The target is a DUF4430 domain-containing protein from Salmonella enterica: MKRATVIVLIFLFIGKCNGTQFNDIYKVCNIEHINNIEIIYYPVYINTYTAMSDKELQLRYIYKLEIINIRESPEYGEILKMLNIKYVNGNKKSDIRWGVRISSEDNKFCQLYFDGFGKYGKINDTNVSFEKNNIIEWVRKKAPLFVEYDNLLSG

The starting binder is a nanobody: DVQLVESGGGLVQPGGSLRLSCAASGFTFSSYLMGWFRQAPGKEREFIGGIGPSGNIRYYAVSVKGRFTISRDNSKNTLYLQMNSLRPEDTAVYYCAARSGRLSPLEEEYTYWGQGTLVTVSS

The site centres on a target strand, Tyr63 to Ile68, flanked by residues 72–75 and 138–145. The binder's CDR2 and adjoining framework pair with this strand through backbone hydrogen bonds, while CDR3 rests on target Ala143 to Leu145. Numbering is sequential along each chain and follows no antibody scheme.

All structures and outcomes here are computed, not measured. Each round edits the best binder so far, called the baseline, and is compared with it.

In round 1, Tyr59Ile is predicted to bind more tightly. The CDR2 tyrosine lies against target Tyr63, Leu145 and Phe146; isoleucine touches target Tyr63 and Leu65. Binder Phe47 and Ala61 also reach target Tyr63, although binder Arg58 loses its salt bridge to target Glu66. A smaller hydrophobic side chain may let the framework settle closer. The edit enters the baseline.

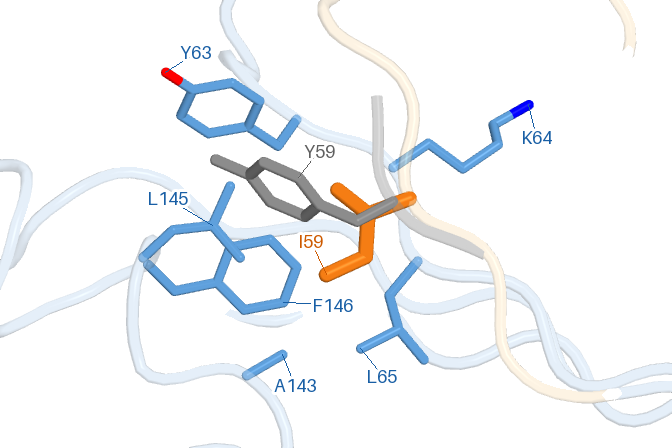
Tyr59Ile, with the old side chain gray, the new one orange, and target residues including Tyr63, Leu65 and Leu145 blue. Each close-up shows one of several predicted models, with close polar atoms joined by dashes; the discussion ignores those that don't recur across predictions.

Round 2, Ser54Ala, leaves predicted affinity about the same. Alanine keeps the contact with target Pro74 but cannot hydrogen-bond to target Glu75, suggesting that this bond contributes little. The baseline keeps serine.

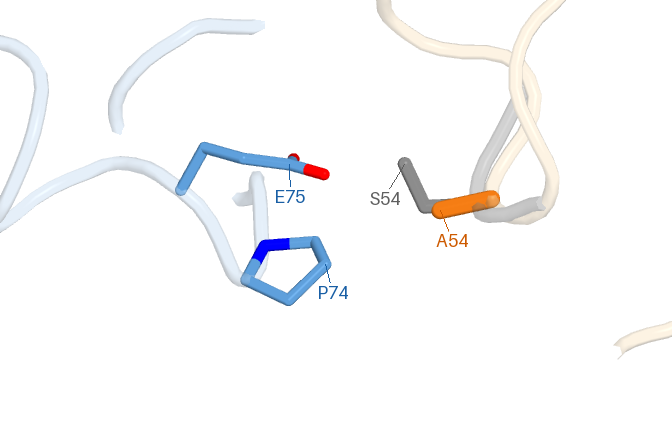
Ser54Ala beside target Pro74 and Glu75.

Round 3 combines Arg58Met and Ile59Trp, and the modelled interaction gets weaker. Methionine preserves arginine's contacts, but tryptophan trades target Tyr63 for Ala143, and binder Phe47 and Ala61 lose that tyrosine too. The ring's bulk may be responsible, though neither edit is tested alone.

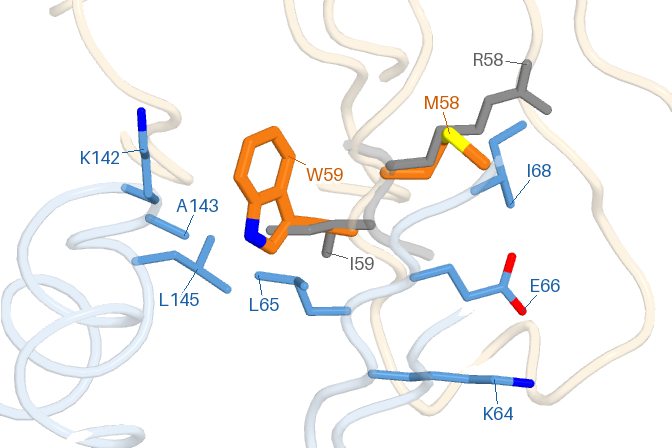
Arg58Met and Ile59Trp near target Leu65, Glu66, Ile68 and Ala143.

In round 4, Ile59Tyr with Ser100Arg is computed to be unfavorable. With tyrosine back, the salt bridge to target Glu66 returns, but the framework contacts with target Tyr63 disappear. Binder position 100, in CDR3, has no stable contact either way, so round 1 makes tyrosine the likelier cause.

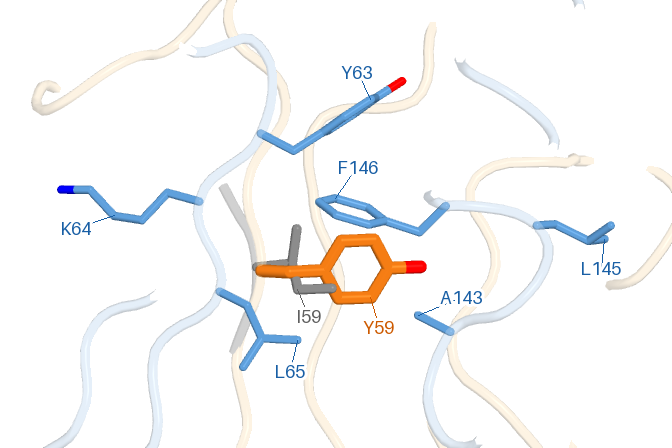
Ile59Tyr among target Tyr63, Lys64, Leu65 and Phe146.

Gly55Asp, in round 5, is computed to be neutral. Both residues only graze target Ile68, so the added charge has no evident partner. Glycine stays.

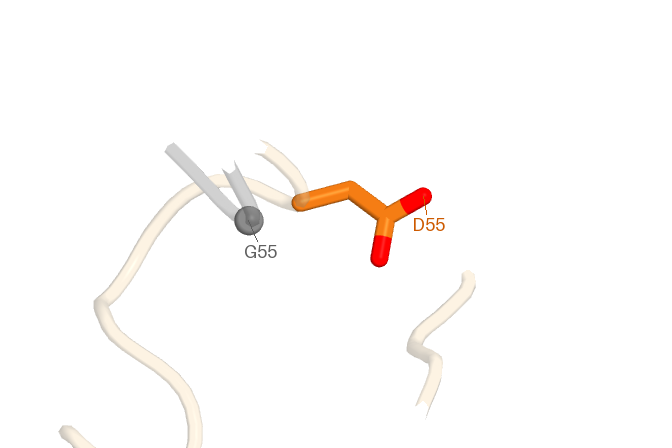
Gly55Asp, with no target residue close enough to draw.

Round 6 brings Ile57Leu, with little change in the modelled interaction. Isoleucine sits against target Glu75 and Trp138, whereas leucine meets target Leu65. One set of contacts seems to compensate for the other, and the baseline stands.

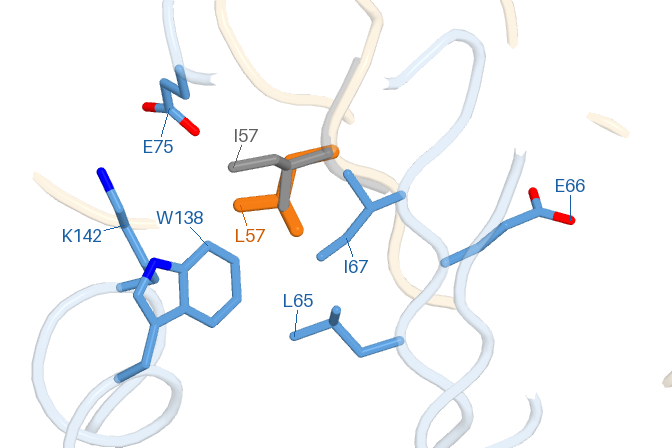
Ile57Leu near target Leu65, Glu75 and Trp138.

In round 7, Ile57Tyr and Arg58Pro together are expected to reduce affinity sharply. The binder can no longer be placed reliably, so there are no new contacts to read. Proline lacks an amide hydrogen and could disrupt backbone pairing with target Glu66, while tyrosine might crowd the space beside target Trp138.

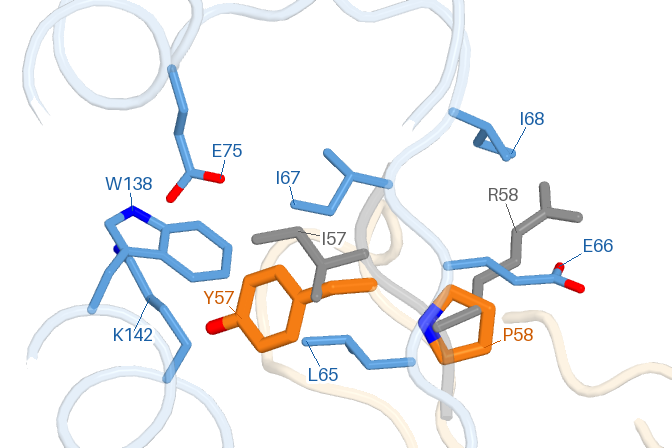
Ile57Tyr and Arg58Pro with target Glu66, Ile68, Glu75 and Trp138.

With Asn56His in round 8, the modelled interaction gets stronger. Histidine retains asparagine's hydrogen bonds to the backbone of target Ile68 and its contact with target Ser73, and adds target Asn69 and Glu72. The ring probably covers more of this polar patch while still serving as a hydrogen-bond partner. Histidine is carried forward.

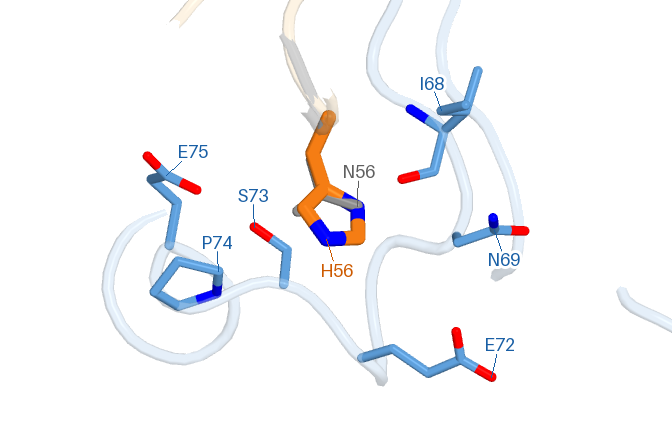
Asn56His beside target Ile68, Asn69, Glu72 and Ser73.

Round 9 pairs Arg58Leu with Arg99Gly and is expected to enhance affinity. Like arginine, leucine bonds through its backbone to target Glu66 and leans on target Ile68, a natural partner for a nonpolar side chain. Binder position 99 has no lasting contact before or after, but nearby binder Arg102 gains target Lys141, and binder Leu103 forms a backbone hydrogen bond with target Lys142. Either edit could be responsible, and both join the baseline.

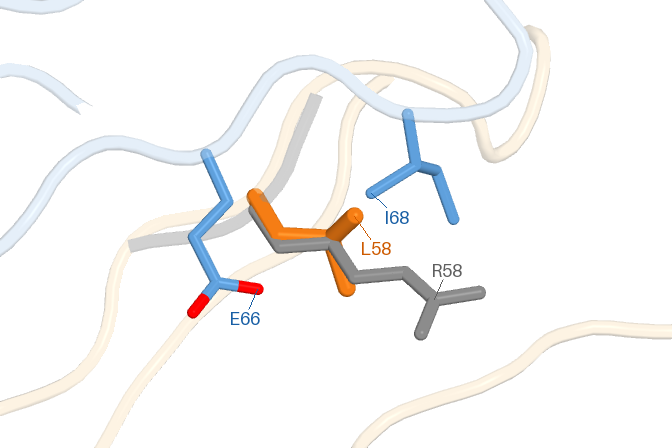
Arg58Leu beside target Glu66 and Ile68.

In round 10, Leu58Phe is predicted to bind about as tightly as the baseline. The backbone bond to target Glu66 and the packing against target Ile68 persist, suggesting room for a larger hydrophobic group but no reward for it. Leucine stays.

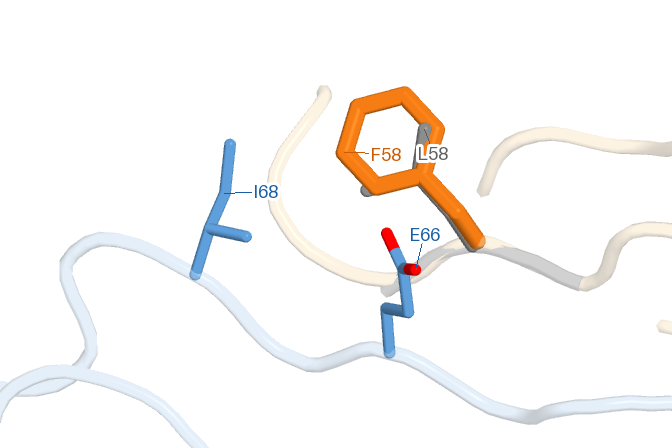
Leu58Phe beside target Glu66 and Ile68.

Round 11 makes two CDR3 edits, Arg102Pro and Pro105Gly, and the variant is predicted to bind more weakly. The new proline keeps target Pro144 but loses arginine's contact with target Lys141 and its hydrogen bond to the backbone of target Arg140. Glycine gives up target Tyr63 and merely brushes target Leu145. Either loss could matter.

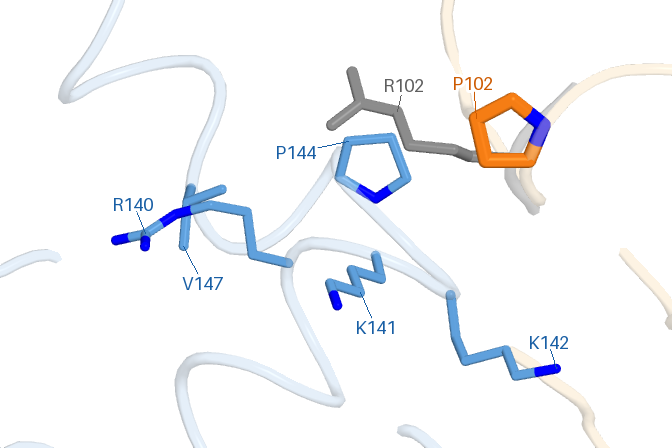
Arg102Pro near target Arg140, Lys141 and Pro144.

Leu58Lys, in round 12, is computed to be unfavorable. Lysine keeps leucine's contacts but forms no salt bridge with target Glu66, and hydrogen bonds to target Glu75 and Lys142 vanish elsewhere. A charged side chain seems a poorer neighbour for target Ile68, even with an acid nearby.

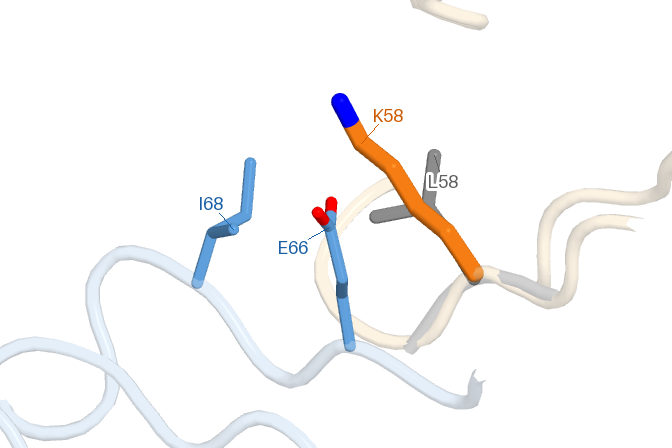
Leu58Lys beside target Glu66 and Ile68.

In round 13, Ile59Asn makes the modelled interaction much weaker. In this baseline, isoleucine nestles against target Tyr63 and Leu145; asparagine only skims the surface. The framework loses its contacts with target Tyr63 and its backbone bond to target Ile62. Because the two side chains are similar in size, polarity is the likely problem.

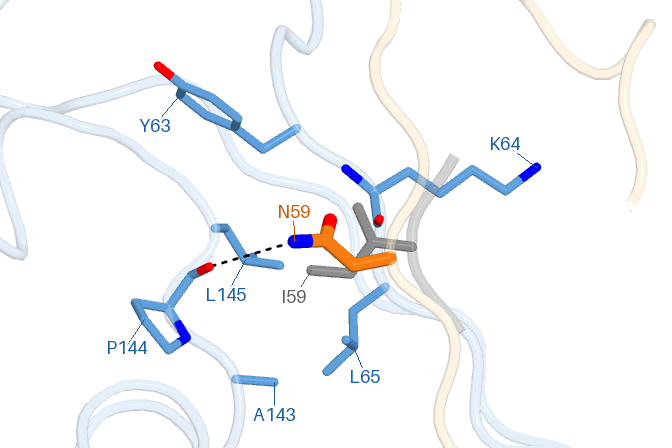
Ile59Asn among target Tyr63, Leu65 and Leu145.

Round 14, Ser54Arg, is expected to reduce affinity. Arginine still touches target Pro74 but loses serine's hydrogen bond to target Glu75 without gaining a salt bridge. Alanine shed that bond at no clear cost, so size may matter more here.

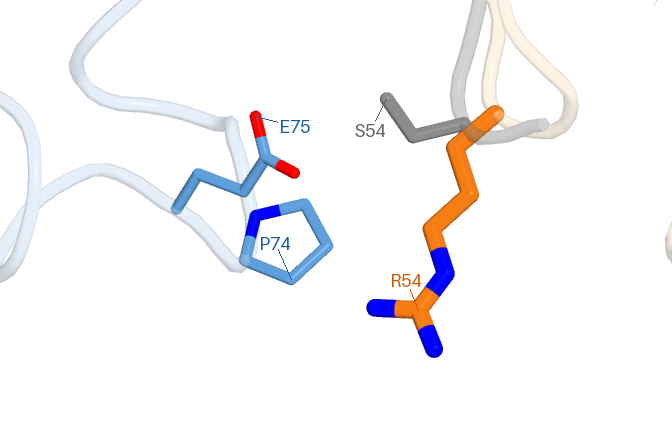
Ser54Arg beside target Pro74 and Glu75.

In round 15, the variant with His56Tyr and Ile59Tyr is predicted to bind far more weakly. Binder Tyr56 keeps the backbone pairing and reaches target Pro74, but exchanges histidine's other hydrogen bonds, to the target backbone at Ile68 and Asn69, for one at Glu72. Binder Tyr59 trades target Leu145 for Leu65 and Phe146, and binder Phe47 again leaves target Tyr63. Earlier rounds cast suspicion on Ile59Tyr, but each edit's share is unknown.

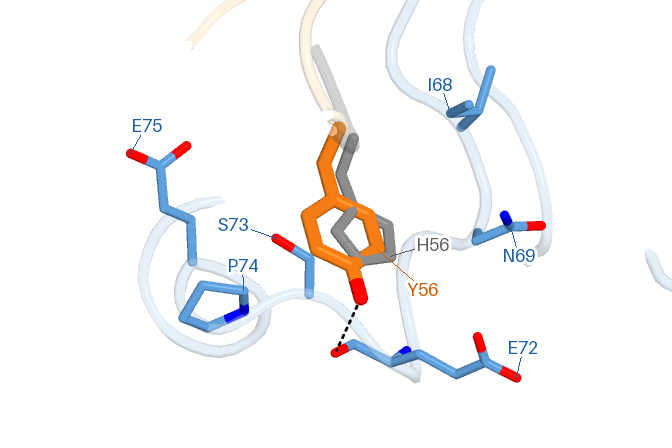
His56Tyr near target Ile68, Asn69, Glu72 and Pro74.

With Ser54Met in round 16, the modelled interaction gets weaker. Methionine holds neither target Pro74 nor Glu75, and binder Leu103 loses its backbone bond to target Lys142. As with arginine, a long side chain appears to fit poorly.

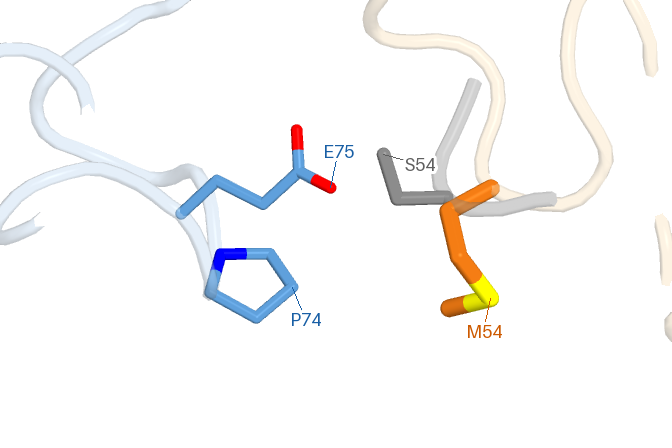
Ser54Met beside target Pro74 and Glu75.

Round 17 joins Ile59Glu with Leu103Ala and is computed to be strongly unfavorable. No dependable bound arrangement emerges, so only the old contacts guide us. Glutamate would bring a charge into the hydrophobic patch at target Tyr63 and Leu145, while alanine would offer less surface to target Ala143. The two effects cannot be separated.

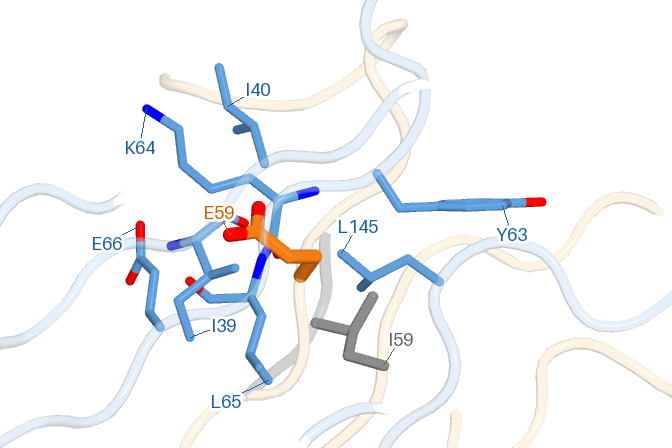
Ile59Glu, laid onto the earlier design's pose, near target Tyr63, Leu65 and Leu145.

The best design is the baseline from round 9, carrying Asn56His, Arg58Leu, Tyr59Ile and Arg99Gly. Its interface is modelled with confidence, and it is predicted to bind far more tightly than the starting nanobody.

Its sequence is: DVQLVESGGGLVQPGGSLRLSCAASGFTFSSYLMGWFRQAPGKEREFIGGIGPSGHILIYAVSVKGRFTISRDNSKNTLYLQMNSLRPEDTAVYYCAAGSGRLSPLEEEYTYWGQGTLVTVSS

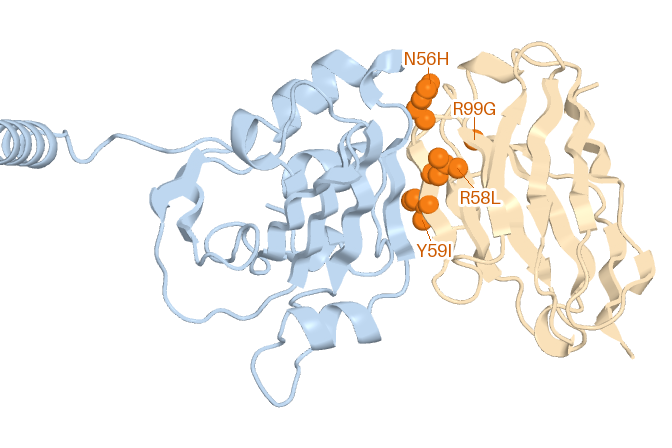
The final complex, with the target pale blue, the binder pale orange and side chains that differ from the start as orange spheres.

Against this target, the predictions favor a binder whose positions 56, 58, 60 and 62 pair backbone to backbone with target Ile68, Glu66, Lys64 and Ile62. Along that stretch of the binder, they favor histidine at 56 for the polar patch, a hydrophobic leucine or phenylalanine at 58, and a compact, nonpolar isoleucine at 59, with framework Phe47 and Ala61 against target Tyr63. They accept a small serine or alanine at binder position 54 and isoleucine or leucine at 57. In CDR3, they favor keeping Arg102 and Leu103 against target residues 140–144, and Pro105 against target Tyr63.

The predictions disfavor long side chains at binder position 54, lysine at 58, and polar or bulky aromatic residues at 59. Proline within the paired strand and a charge at binder position 59 also look risky, though each appears only alongside another edit.